User: A tryptophan in a loop near the target's N-terminus stands out at this site. The target is a TNase-like domain-containing protein from Pseudonocardia, possibly just one domain, and the binder is an 83-residue minibinder.

Target: MMASPRRRWQWSTAAAVVAALGVGASAALAGPSGSPEAAGPARAGDLVAARTVTVTSVTDGDTFDTADGQTVRVLGIDSCESSTPRGPEATAEARRLLADQVVTLVEEPGVDTDRFGRQLRYVQLPGGADYGLTVVGAPHTGVYQGNNDAGPAYLDQLRAADDGRNCG

Starting binder: DKYYFPGGIIVTLDYDEKTNTLYIEILEPISRSEMDKAVERFLRNVGKLEEFFESQGYKVKDMEIKAYYEDGYAVYRIKVEFQ

Structure prediction before any mutation:
Amino acid sequence: MMASPRRRWQWSTAAAVVAALGVGASAALAGPSGSPEAAGPARAGDLVAARTVTVTSVTDGDTFDTADGQTVRVLGIDSCESSTPRGPEATAEARRLLADQVVTLVEEPGVDTDRFGRQLRYVQLPGGADYGLTVVGAPHTGVYQGNNDAGPAYLDQLRAADDGRNCG
Amino acid sequence: DKYYFPGGIIVTLDYDEKTNTLYIEILEPISRSEMDKAVERFLRNVGKLEEFFESQGYKVKDMEIKAYYEDGYAVYRIKVEFQ
Repeated sequence: MMASPRRRWQWSTAAAVVAALGVGASAALAGPSGSPEAAGPARAGDLVAARTVTVTSVTDGDTFDTADGQTVRVLGIDSCESSTPRGPEATAEARRLLADQVVTLVEEPGVDTDRFGRQLRYVQLPGGADYGLTVVGAPHTGVYQGNNDAGPAYLDQLRAADDGRNCG
Repeated sequence: DKYYFPGGIIVTLDYDEKTNTLYIEILEPISRSEMDKAVERFLRNVGKLEEFFESQGYKVKDMEIKAYYEDGYAVYRIKVEFQ
């Protein structure tokens, strides 16, 4: 059995936290991470705010509900509507990646909710890959063409990965 | 409690028993130009921190994260609520 809770807040815990997060670790951590898994949004050193949540229901490829009672609309992307031939494909992929998973919701500075009360967030999968960048290359998903609140560097990444949405 | 690591890194751990919440602050001395890469690494590894706590027998209910640059330091603040 693991050490008592009181003993877990020791130097060894601090060391494990630093190691897990890759903070100030060897030059190897500052060099290539070795994994080009879909990187999250590029940041300019401004305040970054994020939180982890459990996904409880997936509505479609760009919209889901969380255990804390919020509805999330994924920043930057637009999935095919469920009424189109490729809509179910988008939804199935979203369910495969998101359903019952703990994800990290990352904020874009100055962007919180849309007029429907949905939280506009970047979504990071359990392995660290960005959900939007993971799915935007599929025909069922593309860059959102309206007033896109995603940051400009992230939009560049999405456009580079987007191979053209075609809902059928 | 504060813990000091090579490279001038300082970790503060503060546990609130009433809310079953661990507050973690990490100060990493870096230049402003390195902050974007540091944040990307930090966010990429958030899931590993959650995995660590669960491997130690803690079930993570919620984790809130903030990162910013201040006075020659990357500042990472993590709030971990356990079940």

How are mutants judged?

Advisor: Each is compared with the working design, the best binder so far. Every structure is modelled and every outcome predicted, with nothing measured.

User: Binder A67, in strand 4, shares a backbone hydrogen bond with target V48. Tighter or looser binding after A67Q?

Advisor: Far looser, by prediction. The mutant finds no reliable placement on the target, perhaps because a polar amide sits badly beside that valine.

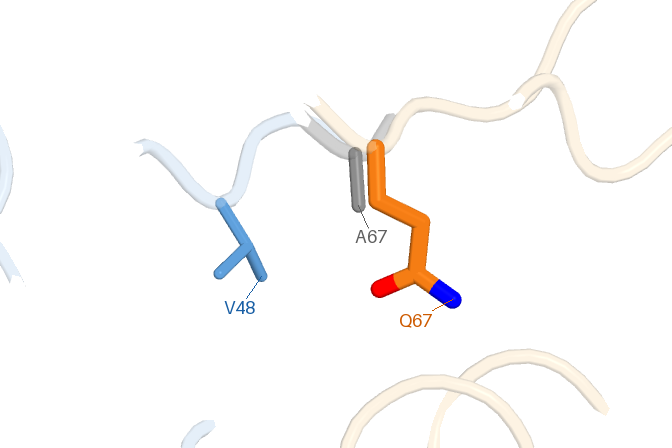
A67Q beside target V48, with the old side chain gray, the new one orange and the target blue. Here and below, any dashes link polar atoms that lie close in one sampled model; some don't hold up in repeat predictions, and the text doesn't count them.

User: If A67V replaces that same alanine, is the complex more or less stable?

Advisor: About equally stable in the model, so alanine stays. Valine keeps the backbone bond and rests against target V48, while binder Y68 loses target L47.

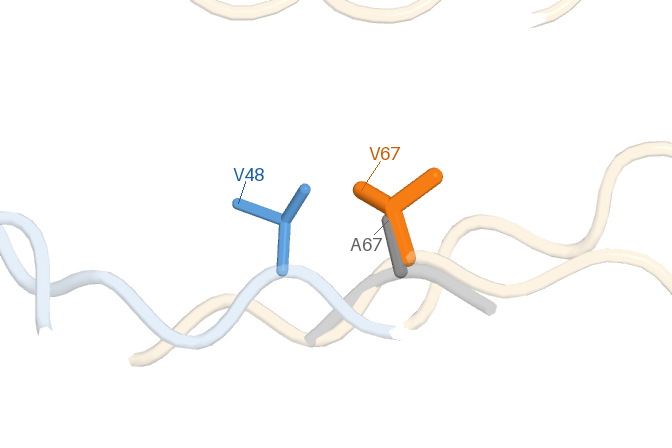
A67V beside target V48.

User: Binder V46, in helix 1, only grazes target L21, T52 and T104. Is V46I enhancing, neutral or detrimental?

Advisor: Enhancing for predicted affinity, and it joins the working design. Isoleucine grazes the same residues, so the contacts don't explain the gain.

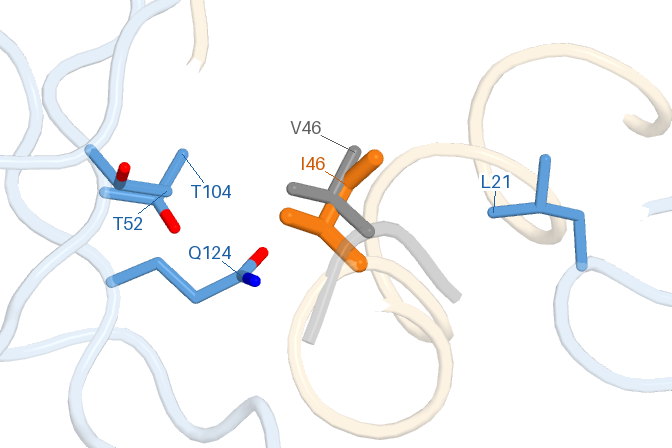
V46I among target L21, T52, T104 and Q124.

User: On that helix, binder E40 rests against target A39. Characterise the outcome of E40R.

Advisor: Improved predicted binding, so it is carried forward. Arginine hydrogen-bonds to the backbone of target A38, A39 and P41 and touches target R43. Those bonds plausibly outweigh the repulsion between the arginines.

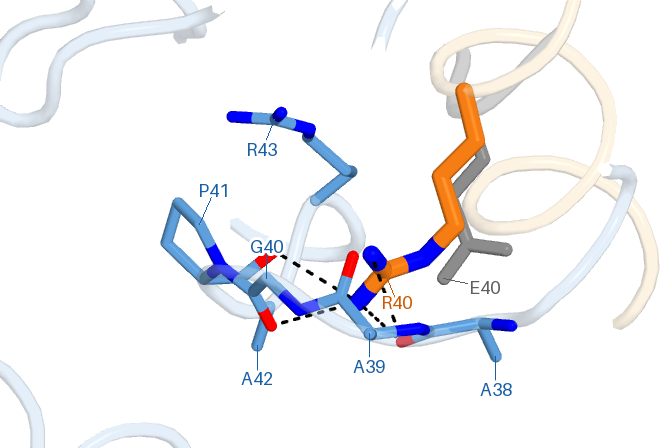
E40R along target A38 through R43.

User: Binder L22, in strand 3, lies against target W9. How does L22W compare with the working design?

Advisor: It probably underperforms, so leucine stays. The new ring makes no lasting target contact, and binder Y3 loses its hydrogen bond to target W9's backbone. Tryptophan may be too bulky here.

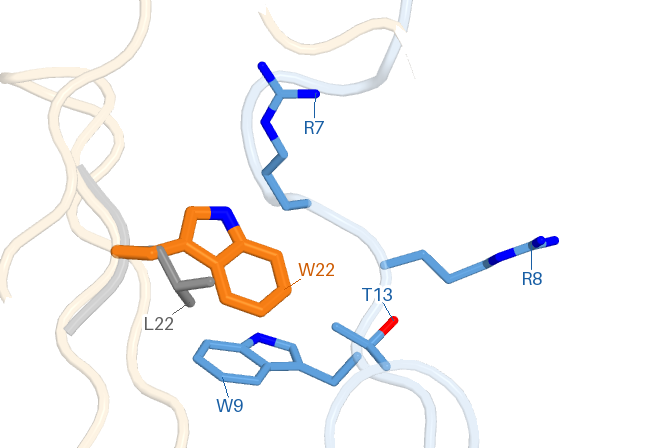
L22W near target R7, R8, W9 and T13.

User: Binder V11, in strand 2, touches target A14. Give me a call on V11L: keep, cut or indifferent?

Advisor: Cut; predicted binding worsens. Leucine additionally reaches target V17, and binder R44 gains a salt bridge with target E37, though binder R40 leaves target R43. These contacts give no clear reason for the decline.

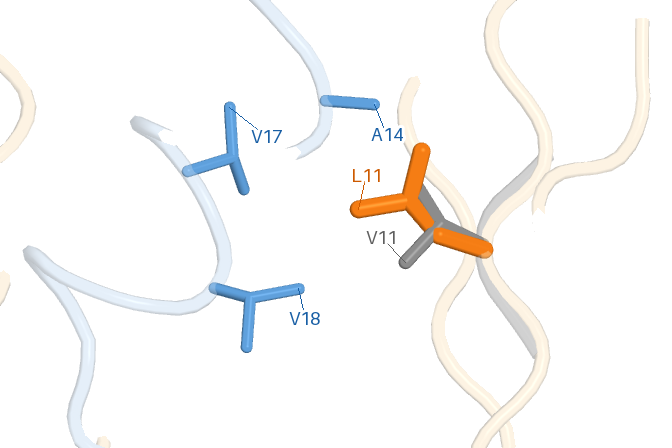
V11L near target A14, V17 and V18.

User: Back to binder L22, against target W9. Tighter or looser after L22N?

Advisor: Far looser in the prediction. Asparagine holds no steady contact, and binder Y15 also loses target W9. Since tryptophan fares poorly too, this position seems to need a nonpolar side chain of moderate size.

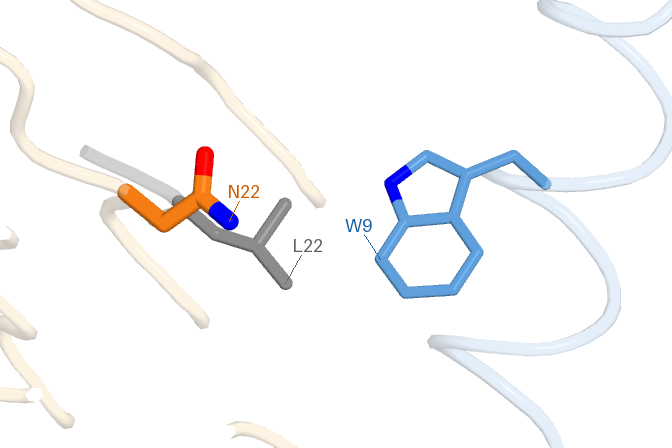
L22N beside target W9.

User: Binder R32, in helix 1, forms a salt bridge with target D46. Is the complex more or less stable with R32Y?

Advisor: Less stable, as modelled. Tyrosine leans on target P41 and A44 instead, and binder R40 loses its bond to target A38. The ring probably cannot make up for the lost charge pairing.

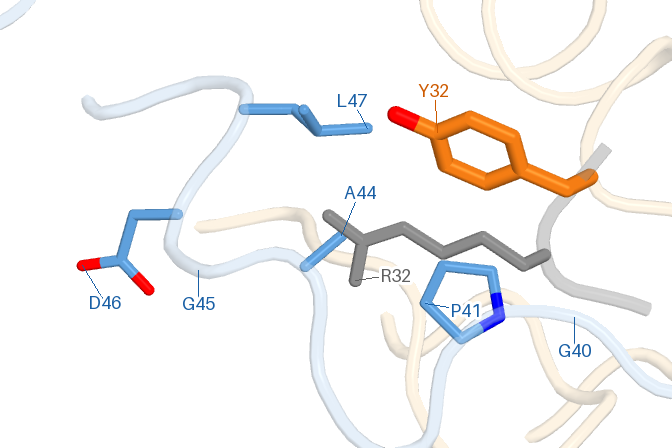
R32Y near target P41, A44 and D46.

User: Binder L13, in strand 2, touches target W9, T13 and A14. Binder N45, in helix 1, touches target L21 and hydrogen-bonds to its backbone. How would you classify L13Y/N45V?

Advisor: Strongly detrimental by prediction, with no dependable bound arrangement. Tyrosine may crowd the target helix, and valine's side chain cannot hydrogen-bond, but neither mutation can be blamed individually.

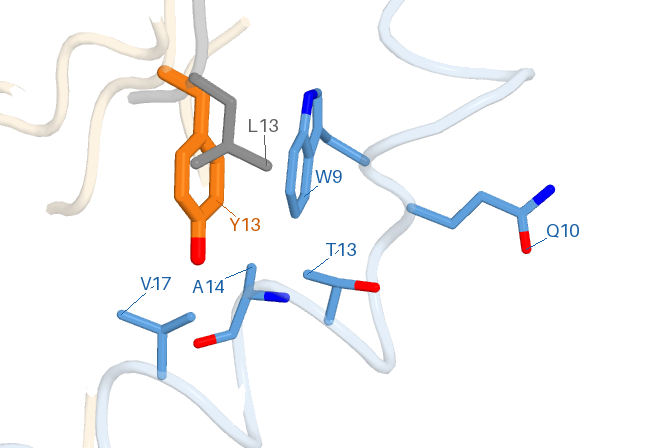
L13Y near target W9, T13 and A14.

User: Binder E28, in strand 3, touches target V23 and hydrogen-bonds to target G24's backbone. Characterise the outcome of E28D.

Advisor: Impaired predicted binding. Aspartate loses both contacts and merely brushes target L21. It has the same charge but is one carbon shorter, so reach probably matters.

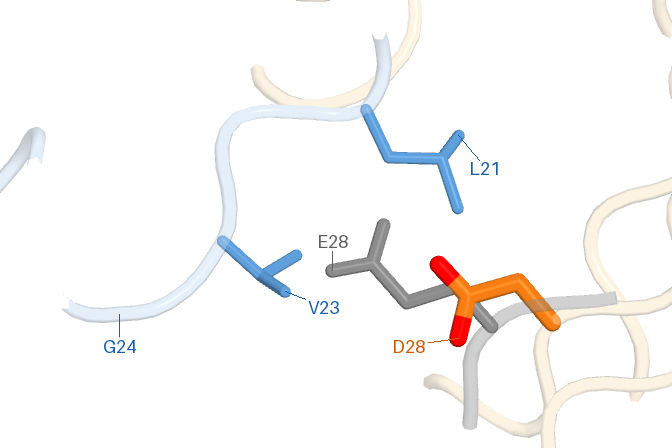
E28D near target L21, V23 and G24.

User: Binder E50, in helix 1, just skims target V102. Evaluate E50W against the working design.

Advisor: It is expected to outperform it, and is carried forward. Tryptophan lies across target T52, V53 and V102, although binder M63 loses a hydrogen bond to target T52. The broad ring probably buries uncharged strand surface that glutamate leaves exposed.

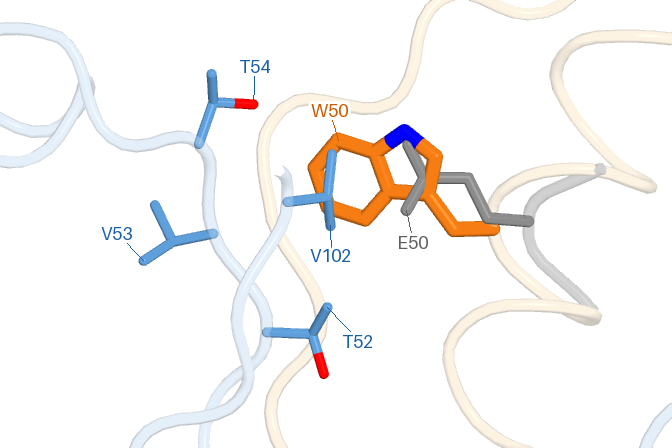
E50W near target T52, V53, T54 and V102.

User: In strand 4, binder I65 touches target A50 and pairs with its backbone, while binder K66 touches target L47. Keep, cut or indifferent on I65Q/K66I?

Advisor: Indifferent; predicted binding is flat, so neither is adopted. Glutamine retains those contacts and adds hydrogen bonds to target T52 and the backbone of target R51. Binder I66 meets target A49 instead, and binder V39 and L43 lose target R43. Gains and losses may cancel.

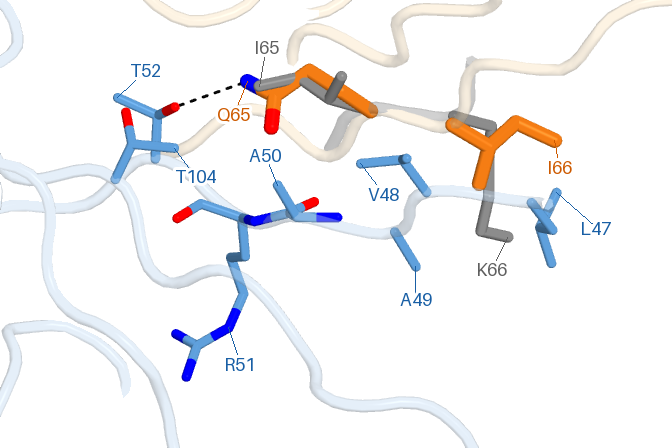
I65Q/K66I along target L47 through T52.

User: Binder D62, also in strand 4, scarcely reaches target T52, and binder I65 still pairs with target A50. Tighter or looser after D62S/I65Q?

Advisor: Tighter, by prediction, and both enter the working design. Glutamine makes the same added hydrogen bonds, while serine hardly touches target T52. Removing the aspartate may help, or retaining binder K66 may let glutamine's bonds pay off. Neither mutation appears alone, so the credit belongs to the pair.

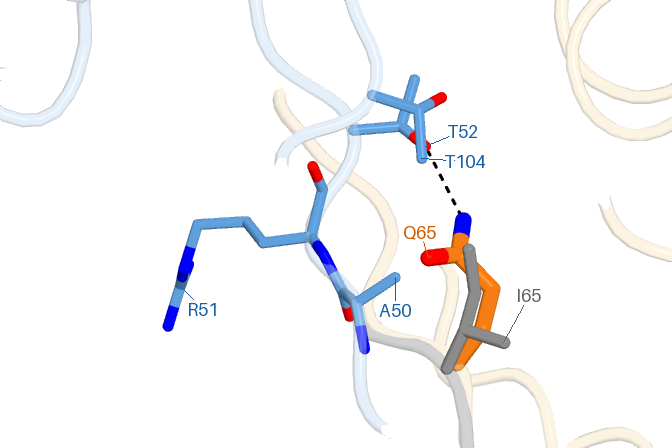
I65Q near target A50, R51, T52 and T104.

User: Binder W50 covers target T52, V53 and V102. Is the complex more or less stable with W50R?

Advisor: Far less stable in the model, so tryptophan stays. Arginine retains only target V102, and binder M63 stops resting against target T52. Both glutamate and arginine trail tryptophan, suggesting this patch prefers a broad nonpolar face to either charge.

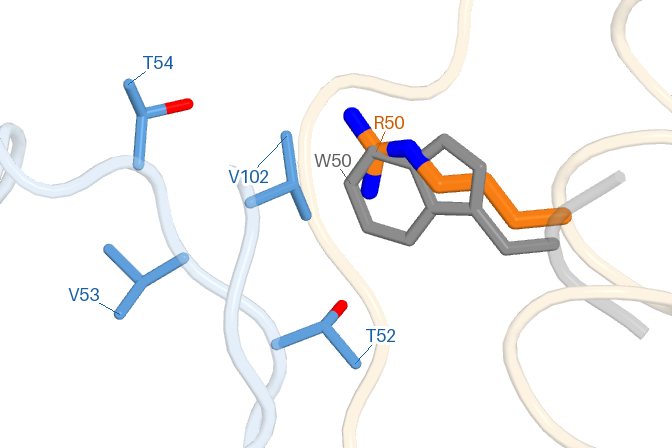
W50R near target T52, V53, T54 and V102.

User: Binder A67 still pairs with target V48's backbone. Is A67M enhancing, neutral or detrimental?

Advisor: Neutral for predicted affinity, so it is not adopted. Methionine keeps that bond, nestles against target V48 and adds a backbone bond with target L47, but binder K66 and Y68 lose target L47. With valine also tolerated, glutamine's problem looks more like polarity than size.

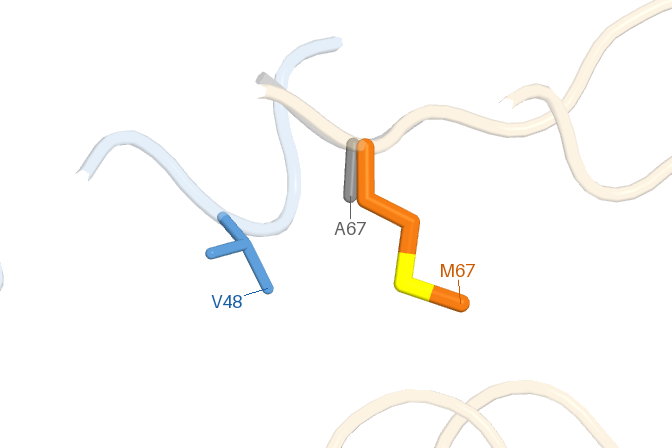
A67M beside target V48.

User: Binder F52, in helix 1, touches target A16. Characterise F52Y/A67M, which also replaces the alanine paired with target V48.

Advisor: Essentially unchanged predicted binding, and neither is kept. Tyrosine still touches target A16, and methionine repeats its contacts. As A67M alone is also neutral, the added hydroxyl seems to contribute little.

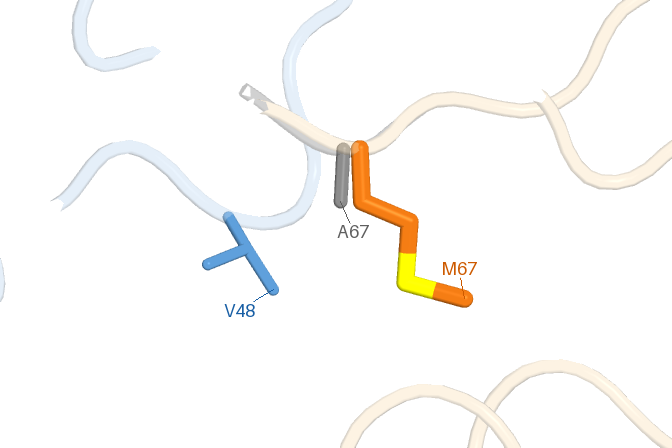
A67M, from the double mutant, beside target V48.

User: Which design comes out best overall?

Advisor: The one carrying E40R/V46I/E50W/D62S/I65Q. It is predicted to bind far better than the start, with a confidently modelled interface.

Final binder: DKYYFPGGIIVTLDYDEKTNTLYIEILEPISRSEMDKAVRRFLRNIGKLWEFFESQGYKVKSMEQKAYYEDGYAVYRIKVEFQ

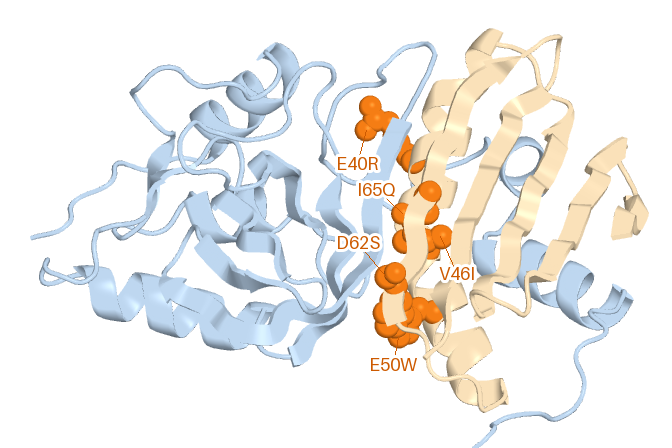
The whole final complex, target pale blue and binder pale orange, with side chains that differ from the start as orange spheres.

User: What does this target want from a binder?

Advisor: The predictions favor a nonpolar, largely aromatic cradle for target W9, built from binder L13, Y15, L22, F53, Y58 and F82, with leucine preferred at 22. Binder F5, V11, I24, F42 and L49 offer hydrophobic side chains to the target helix that follows.

Binder M63, Q65 and A67 pair backbones with target T52, A50 and V48. Here the models favor glutamine at binder position 65 together with serine at 62, a nonpolar residue at 67, and nearby isoleucine at 46 and tryptophan at 50. Toward the target's loops, they favor long charged side chains: binder E28 and R40 for hydrogen bonds to backbone, and binder R32, although its salt bridge is not evident in the final model.

In the binder, the predictions argue against glutamine at 67, charge at 50, bulk or polarity at 22, leucine at 11, a shorter side chain at 28, tyrosine at 32 and the L13Y/N45V pair.